Q: How does a binder grip a surface where lysines and arginines surround exposed hydrophobic side chains?

A: It has to accommodate the charges while covering the greasy patch. That is the problem this site on an ORF6N domain-containing protein poses for an 80-residue minibinder. Every structure and binding effect described here is computed rather than measured.

Q: The target sequence is: MTTKSVIPTENAINKILIIRNQKVILDRDLALLYKVETRALKQAVKRNIKRFPPDFMFVLFKKEIDLLVSQNVIPSKSYLGGANPMAFTEQGVAMLSSVLKSERAIEVNILIMRAFVKLREIISTHKKVEEKLKEIESKLKEHDDQIVQIIQVINQLITPPASPKKKIGFSID

The binder starts as: GEEELRARIAAVEALMAEAEAAVEQGDGEEREKVFADMVELLSGDEDLPFEDDDDLPPEDAYEYKMFQLKALKRYKEAEL

Computed backbone of the complex, before any changes:
């Protein structure tokens, strides 16, 4: 029986959280994506802990778990299975393919990596748009000054020569 | 306060060297004793983020506990 699973990139992107200023996915969410038990995933990581430096994987402290629940980032502590959850960065998820050693794990890992790439593209594009908007606003302020100068020239051409320093409604000397 | 926390962290760093020596000598009783001392110095009243004695072989369990202890130490250092 084939268990081909297509995980849309959007589903993986929706599981990416910001914890400790890092983009991570929690162990339970990864386990669901790989269709393995969370305990089995965690045991495989623990048996291979030397493959997971602190910038690949970290374990959340109780205070962090409580904060995530209070902010509705996760629905409850029981969502995580009672143990302190492991949070995996992009490189940590990449390492999971060497630990989970299945064709399913490899394919899911590739899809998750593509989700991180896509997220970076979205963020980068967003920043470029913000920078461009600032540039346009600055140039518009310069053009406003030029428009004022053009209006002044036009007013001087319309004003009768007999009274060049007085204009109806305003004075420019 | 902050000076006391720095002293505790320095004590833990010294104990890490003792723990490494105990591992090299194959003294499992000493390494566990030193580990417990380090935990007491770092945690105070906080729960630790790790789980004891899963179905891991003893050496893998110790490696994981040390990984968690080092993470706790970094967490406490960030308070400085």
């Amino acid at each position: 029986m084939t268990t081909k699973s297509v995980i849309p990139t959007e589903n993986a992107i929706n599981k990416i959280l910001i914890i400790r200023n890092q983009k991570v996915i929690l162990d339970r969410d990864l386990a669901l994506l790989y269709k393995v038990e969370t305990r089995a995933l965690k045991q495989a990581v623990k048996r291979n802990i030397k493959r997971f430096p602190p910038d690949f994987m970290f374990v959340l402290f109780k205070k962090e778990i409580d904060l995530l629940v209070s902010q509705n980032v996760i629905p409850s502590k029981s969502y995580l299975g009672g143990a302190n959850p492991m949070a995996f960065t992009e490189q940590g998820v990449a390492m999971l393919s060497s630990v989970l050693k299945s064709e399913r794990a490899i394919e899911v890992n590739i899809l998750i990596m593509r989700a991180f790439v896509k997220l970076r593209e979205i963020i980068s594009t967003h920043k470029k748009v913000e920078e461009k908007l600032k540039e346009i606003e600055s140039k518009l302020k310069e053009h406003d000054d030029q428009i004022v100068q053009i209006i002044q020239v036009i007013n001087q051409l319309i004003t009768p020569p007999a009274s060049p320093k007085k204009k109806i409604g305003f004075s420019i000397d | 306060g902050e000076e006391e926390l720095r002293a505790r962290i320095a004590a833990v760093e010294a104990l890490m060297a003792e723990a490494e020596a105990a591992v090299e000598q194959g003294d499992g009783e000493e390494r566990e004793k030193v580990f417990a001392d380090m935990v007491e110095l770092l945690s105070g009243d906080e729960d630790l983020p790790f789980e004891d004695d899963d179905d891991l072989p003893p050496e893998d369990a110790y490696e994981y506990k040390m990984f968690q202890l080092k993470a706790l130490k970094r967490y406490k250092e960030a308070e400085l």

Taking the best design so far as the parent sequence, what do the binder edits Glu46Ser and Tyr64Arg do?

A: Glu46, in the binder's loop, pairs with target Lys63, while Tyr64, on helix 3, rests against target Lys46, Ile49 and Met86. The edits are expected to reduce affinity sharply. No reliable pose emerges, but arginine plausibly suits neither the hydrophobic patch nor the lysine beside it.

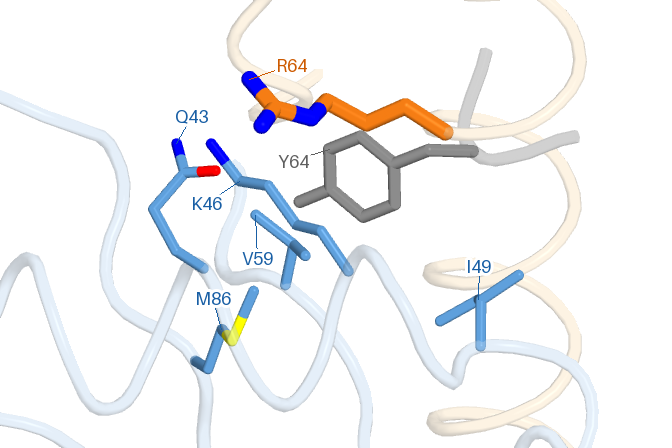
Tyr64Arg is overlaid on the parent pose near target Lys46, Ile49 and Met86, with the old side chain gray, the new orange and the target blue. Each close-up shows one of several predicted models, with close polar atoms joined by dashes; the text follows the consensus of the predictions, so the two can differ.

Q: What about Glu63Asp with Phe67Arg?

A: On helix 3, Glu63 touches target Lys50, and Phe67 covers target Ile49 and Met57. Predicted affinity falls steeply, and the binder's placement becomes uncertain. Putting a charge against hydrophobic residues may be the cost.

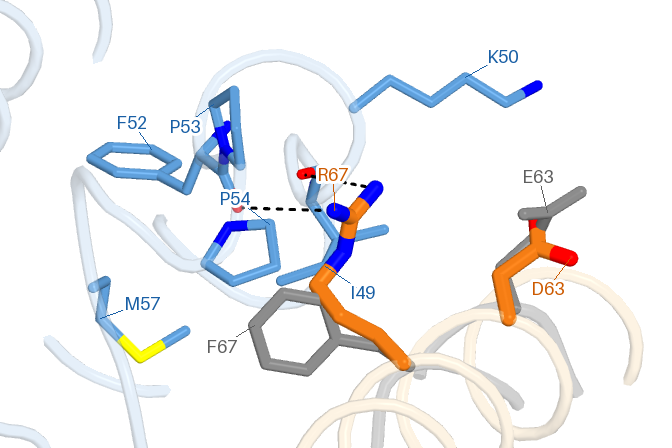
Phe67Arg and Glu63Asp are shown with target Ile49, Lys50 and Met57.

Q: And Pro49Val with Tyr64Phe?

A: Loop residue Pro49 lies against target Phe61 and Asn84, and Tyr64 against target Lys46, Ile49 and Met86. This design is expected to enhance affinity and becomes the parent sequence. Val49 meets target Ala83, and its backbone hydrogen-bonds to target Asn84, while Phe64 adds target Val59 to the ring's contacts. Either a backbone freed from proline or broader packing could explain the gain.

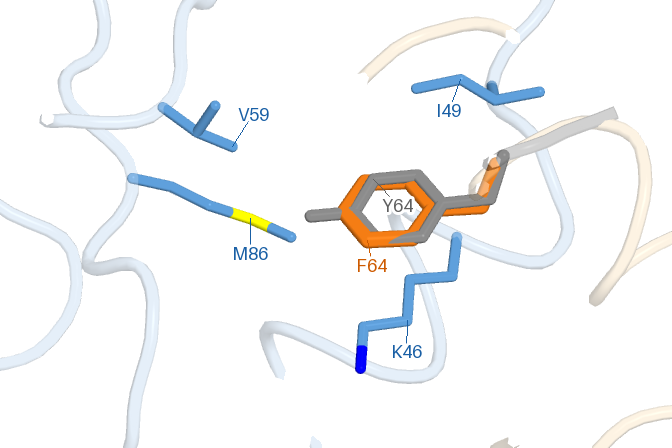
Tyr64Phe is shown with target Lys46, Ile49, Val59 and Met86.

Q: From there, what do Phe64Tyr and Gln68Phe do?

A: Phe64 sits on that same patch, and Gln68, a helical turn away, only grazes target Val59 and Asn84. A large loss of affinity is predicted. There is no dependable pose to explain it, though a bulky ring at 68 might crowd the interface.

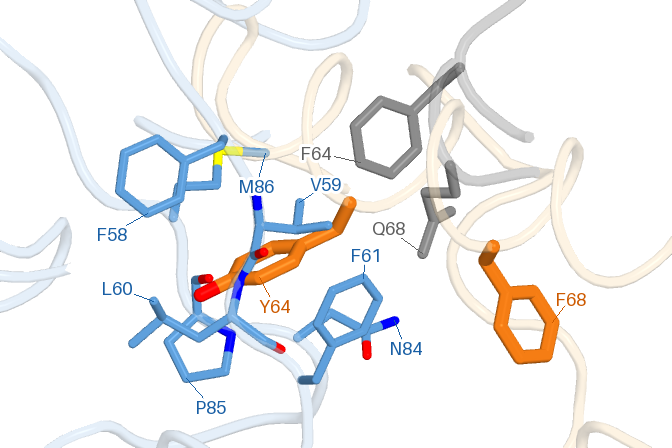
Phe64Tyr and Gln68Phe are overlaid on the parent pose near target Val59, Asn84 and Met86.

Q: How about Phe64Trp with Phe67Leu?

A: Both binder rings touch target Ile49, with Phe64 also reaching target Met86 and Phe67 target Met57. The pair is expected to reduce affinity greatly and leaves the pose unresolved. Both replacements are hydrophobic, so shape probably matters too.

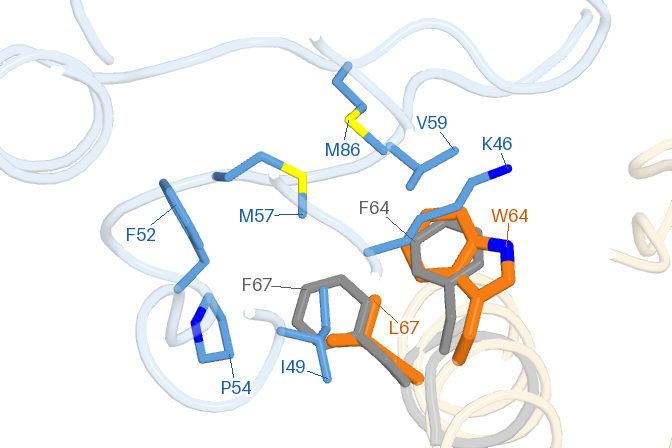
Phe64Trp and Phe67Leu are shown with target Ile49, Met57 and Met86.

Q: And Phe64Tyr with Ala78Glu?

A: Phe64 contacts target Lys46, Ile49, Val59 and Met86, while Ala78, on helix 3, has no lasting partner. These edits are expected to enhance affinity, and both enter the parent sequence. Tyr64 gives up target Val59, but binder Asp47, Val49 and Glu51 gain contacts with target Asn84, Gly82 and Lys42, respectively. Glu78 makes no steady contact, though its charge may complement the basic target from a distance. The result also suggests that Gln68Phe was the earlier liability.

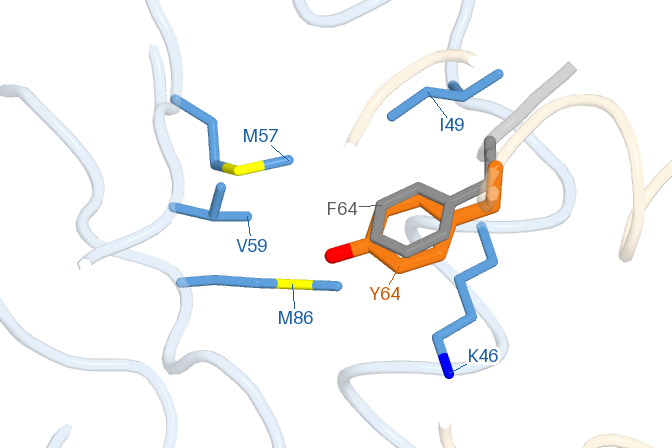
Phe64Tyr is shown with target Lys46, Ile49, Val59 and Met86.

Q: What happens with Asp55Trp and Phe67Val?

A: Loop residue Asp55 forms a salt bridge with target Arg39, and Phe67 spans target Ile49 and Met57. Modelled affinity drops heavily. Trp55 lies along target Gln43, Lys46 and Arg47, and Val67 reaches only target Ile49. The new packing apparently cannot replace a charge pair and a ring.

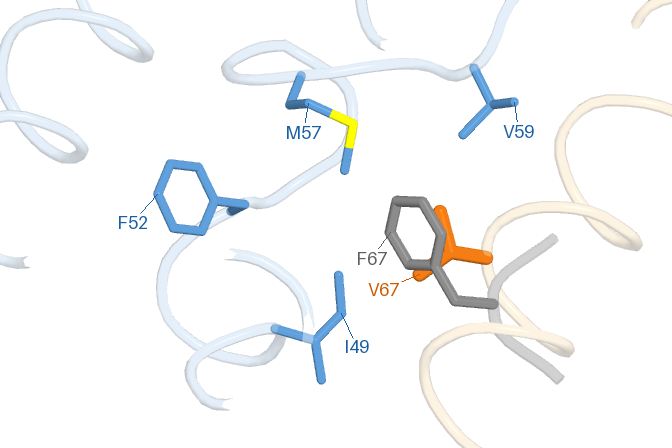
Phe67Val is shown with target Ile49 and Met57.

Q: What about Leu48Val with Pro57Ser?

A: In the loop, Leu48 brushes target Phe61 and Asn84, and Pro57 has no stable contact. The design is expected to reduce affinity markedly. Neither new residue engages the target, and the backbones of binder Asp47 and Asp52 lose hydrogen bonds to target Asn84 and Arg39. The original residues may help shape the loop.

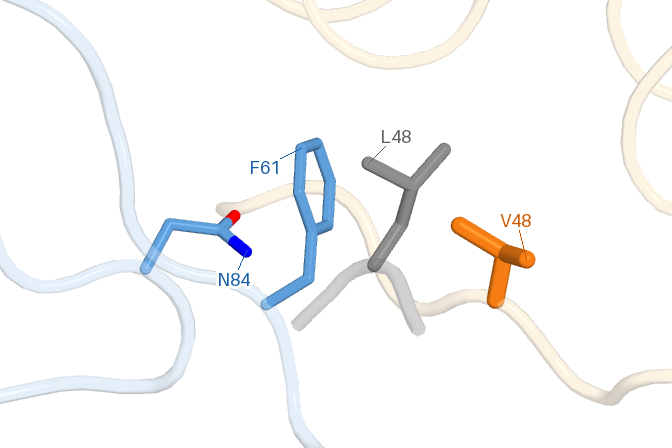
Leu48Val is shown with target Phe61 and Asn84.

Q: And Ala71Asp with Leu72Ala?

A: On helix 3, Ala71 skims target Val59 and Phe61, and Leu72 leans on that same Phe61. Binding is predicted to be much weaker. Asp71 nevertheless gains a salt bridge to target Arg20 and a hydrogen bond to the backbone of target Val59, and Ala72 still touches target Phe61. Stripping water from a carboxylate, shrinking the leucine and losing loop contacts may outweigh those gains.

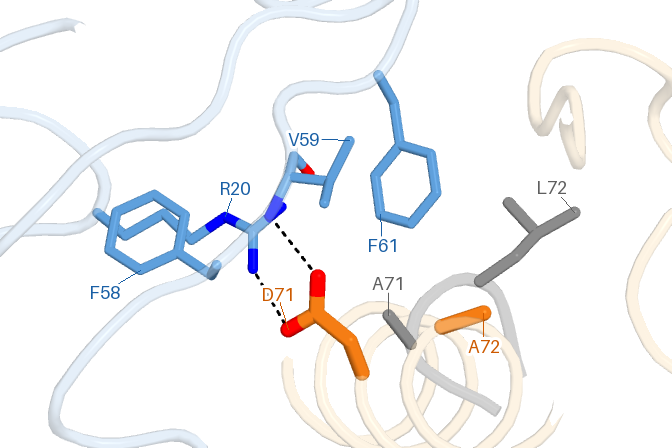
Ala71Asp and Leu72Ala are shown with target Arg20, Val59 and Phe61.

Q: How do Asp55Asn and Tyr64Phe fare?

A: Asp55 pairs with target Arg39, and Tyr64 occupies the patch around target Ile49. The edits are expected to reduce affinity. Phe64 regains target Val59, but Asn55 hardly reaches target Arg39, and binder Glu51 loses its salt bridges. Weaker charge pairing is a likely cause.

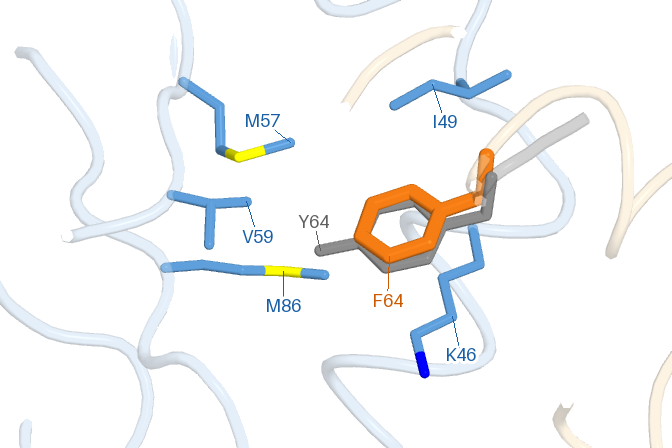
Tyr64Phe is shown with target Ile49, Val59 and Met86.

Q: What about Glu51Gln with Asp53Leu?

A: Both loop acids pair with target Lys46, and Glu51 also with target Lys42. Computed affinity is far lower. Gln51 just grazes target Ala83, and Leu53 finds no steady partner, which suggests that the charges help anchor the loop.

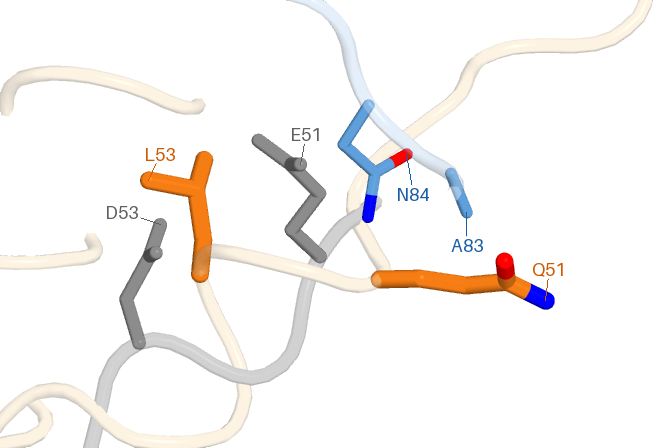
Glu51Gln and Asp53Leu are shown near target Ala83 and Asn84, with the parent overlaid on the new pose.

Q: And Glu46Tyr with Tyr64Val?

A: Glu46 now only brushes target Lys62, while Tyr64 touches target Lys46, Ile49 and Met86. Affinity is expected to stay about the same, and the parent sequence is kept. Val64 loses target Met86, but Tyr46 settles on target Val59 and Phe61, and the nearby binder backbone hydrogen-bonds to target Lys62. Gains and losses may cancel.

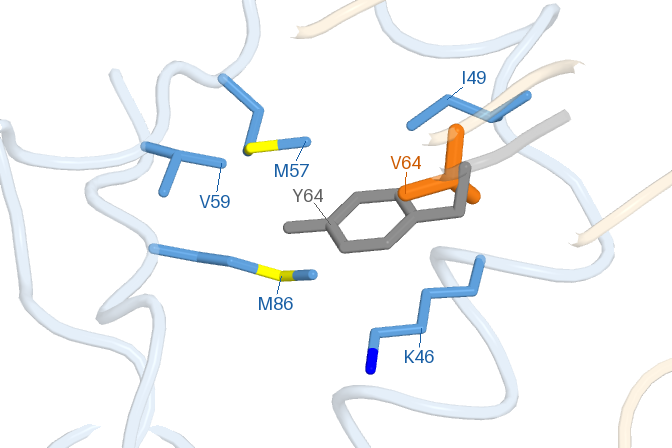
Tyr64Val is shown with target Lys46, Ile49 and Met86.

Q: What do Asp55Thr and Glu63Phe do?

A: Asp55 bridges to target Arg39, and Glu63 now rests on target Ile49. The pair is expected to reduce affinity severely. No trustworthy pose shows why, although removing two acids could weaken attraction to this basic surface.

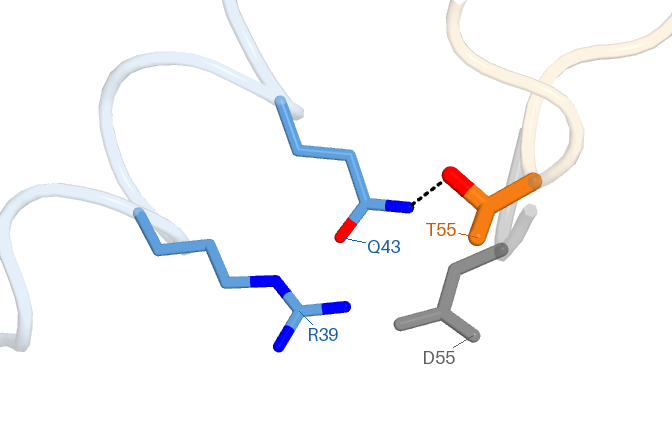
Asp55Thr is shown with target Arg39 and Gln43.

Q: How about Val49Ala with Tyr64Asp?

A: Val49 fits against target Gly82 and Ala83, and Tyr64 against target Lys46, Ile49 and Met86. The prediction is a large fall in affinity. The binder shifts, with Ala49 hydrogen-bonding through its backbone to target Asn84 and Asp64 touching only target Lys46. A short, charged side chain probably cannot cover the hydrophobic patch.

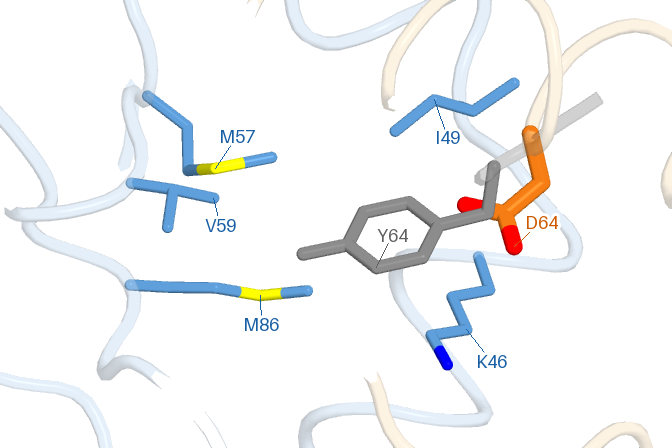
Tyr64Asp is shown with target Lys46, Ile49 and Met86.

Q: And Asp53Asn with Phe67Tyr?

A: Asp53 pairs with target Lys46, and Phe67 covers target Ile49 and Met57. These edits are expected to reduce affinity greatly. Tyr67 keeps that packing and adds hydrogen bonds to the backbone of target Phe52 and Met57, while Asn53 trades the salt bridge for a hydrogen bond. The lost charge or the cost of burying a hydroxyl could be responsible.

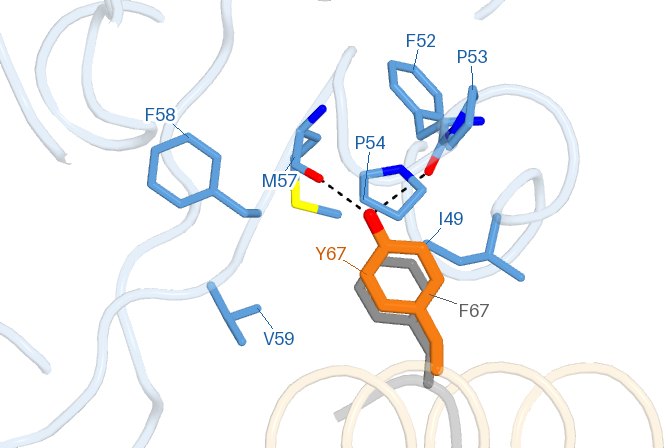
Phe67Tyr is shown with target Ile49, Phe52 and Met57.

Q: What about Glu51Trp with Tyr64Leu?

A: Glu51 bridges target Lys42 and Lys46, and Tyr64 lies on target Lys46, Ile49 and Met86. Predicted affinity declines sharply. Leu64 loses target Met86, Trp51 spreads over target Lys46, Val59 and Met86, and binder Asp53 loses its salt bridge. Added packing again seems a poor substitute for the loop's charge pairs.

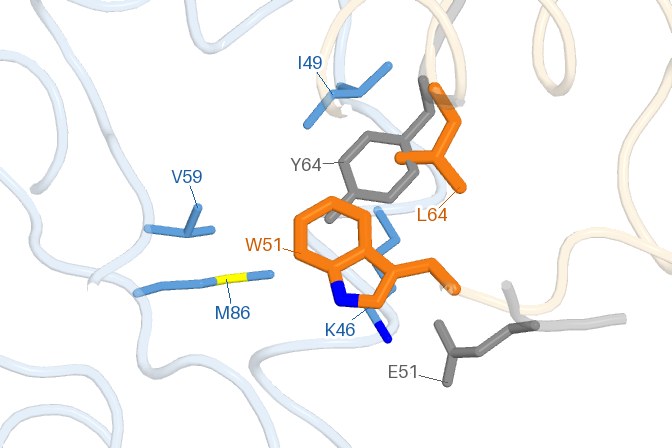
Glu51Trp and Tyr64Leu are shown near target Lys46, Val59 and Met86, with the parent overlaid on the new pose.

Q: Which design is best overall?

A: It is the one carrying Pro49Val and Ala78Glu, with position 64 back at tyrosine. It is expected to bind far more tightly than the starting design, and its interface is modelled with confidence.

Its sequence is: GEEELRARIAAVEALMAEAEAAVEQGDGEEREKVFADMVELLSGDEDLVFEDDDDLPPEDAYEYKMFQLKALKRYKEEEL

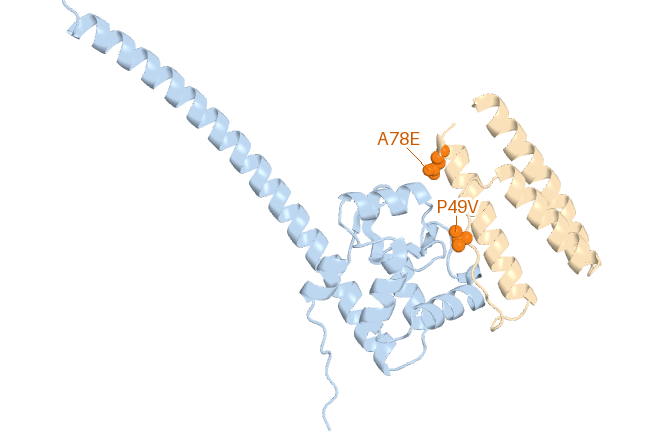
The whole complex has the target in pale blue and the binder in pale orange, with binder Val49 and Glu78 as orange spheres.

Q: So what does this target want from a binder?

A: The predictions favor an acidic loop beside a hydrophobic helix face. In the loop, Glu51, Asp53 and Asp55 meet the target's Lys42, Lys46 and Arg39, while Val49 fits the target's Gly82 to Asn84 stretch. On the helix, they favor tyrosine or phenylalanine at 64, though valine is tolerated alongside Tyr46. Phenylalanine at 67 covers target Ile49 and Met57, and binder Leu72 and Tyr75 cover target Phe61.

Because the edits come in pairs, individual preferences remain inferences. Still, the predictions argue against neutralizing those three loop acids, placing charges at 64, 67 or 71, adding a ring at 68, or assuming that loop residues with little contact, such as Leu48 and Pro57, are free to change.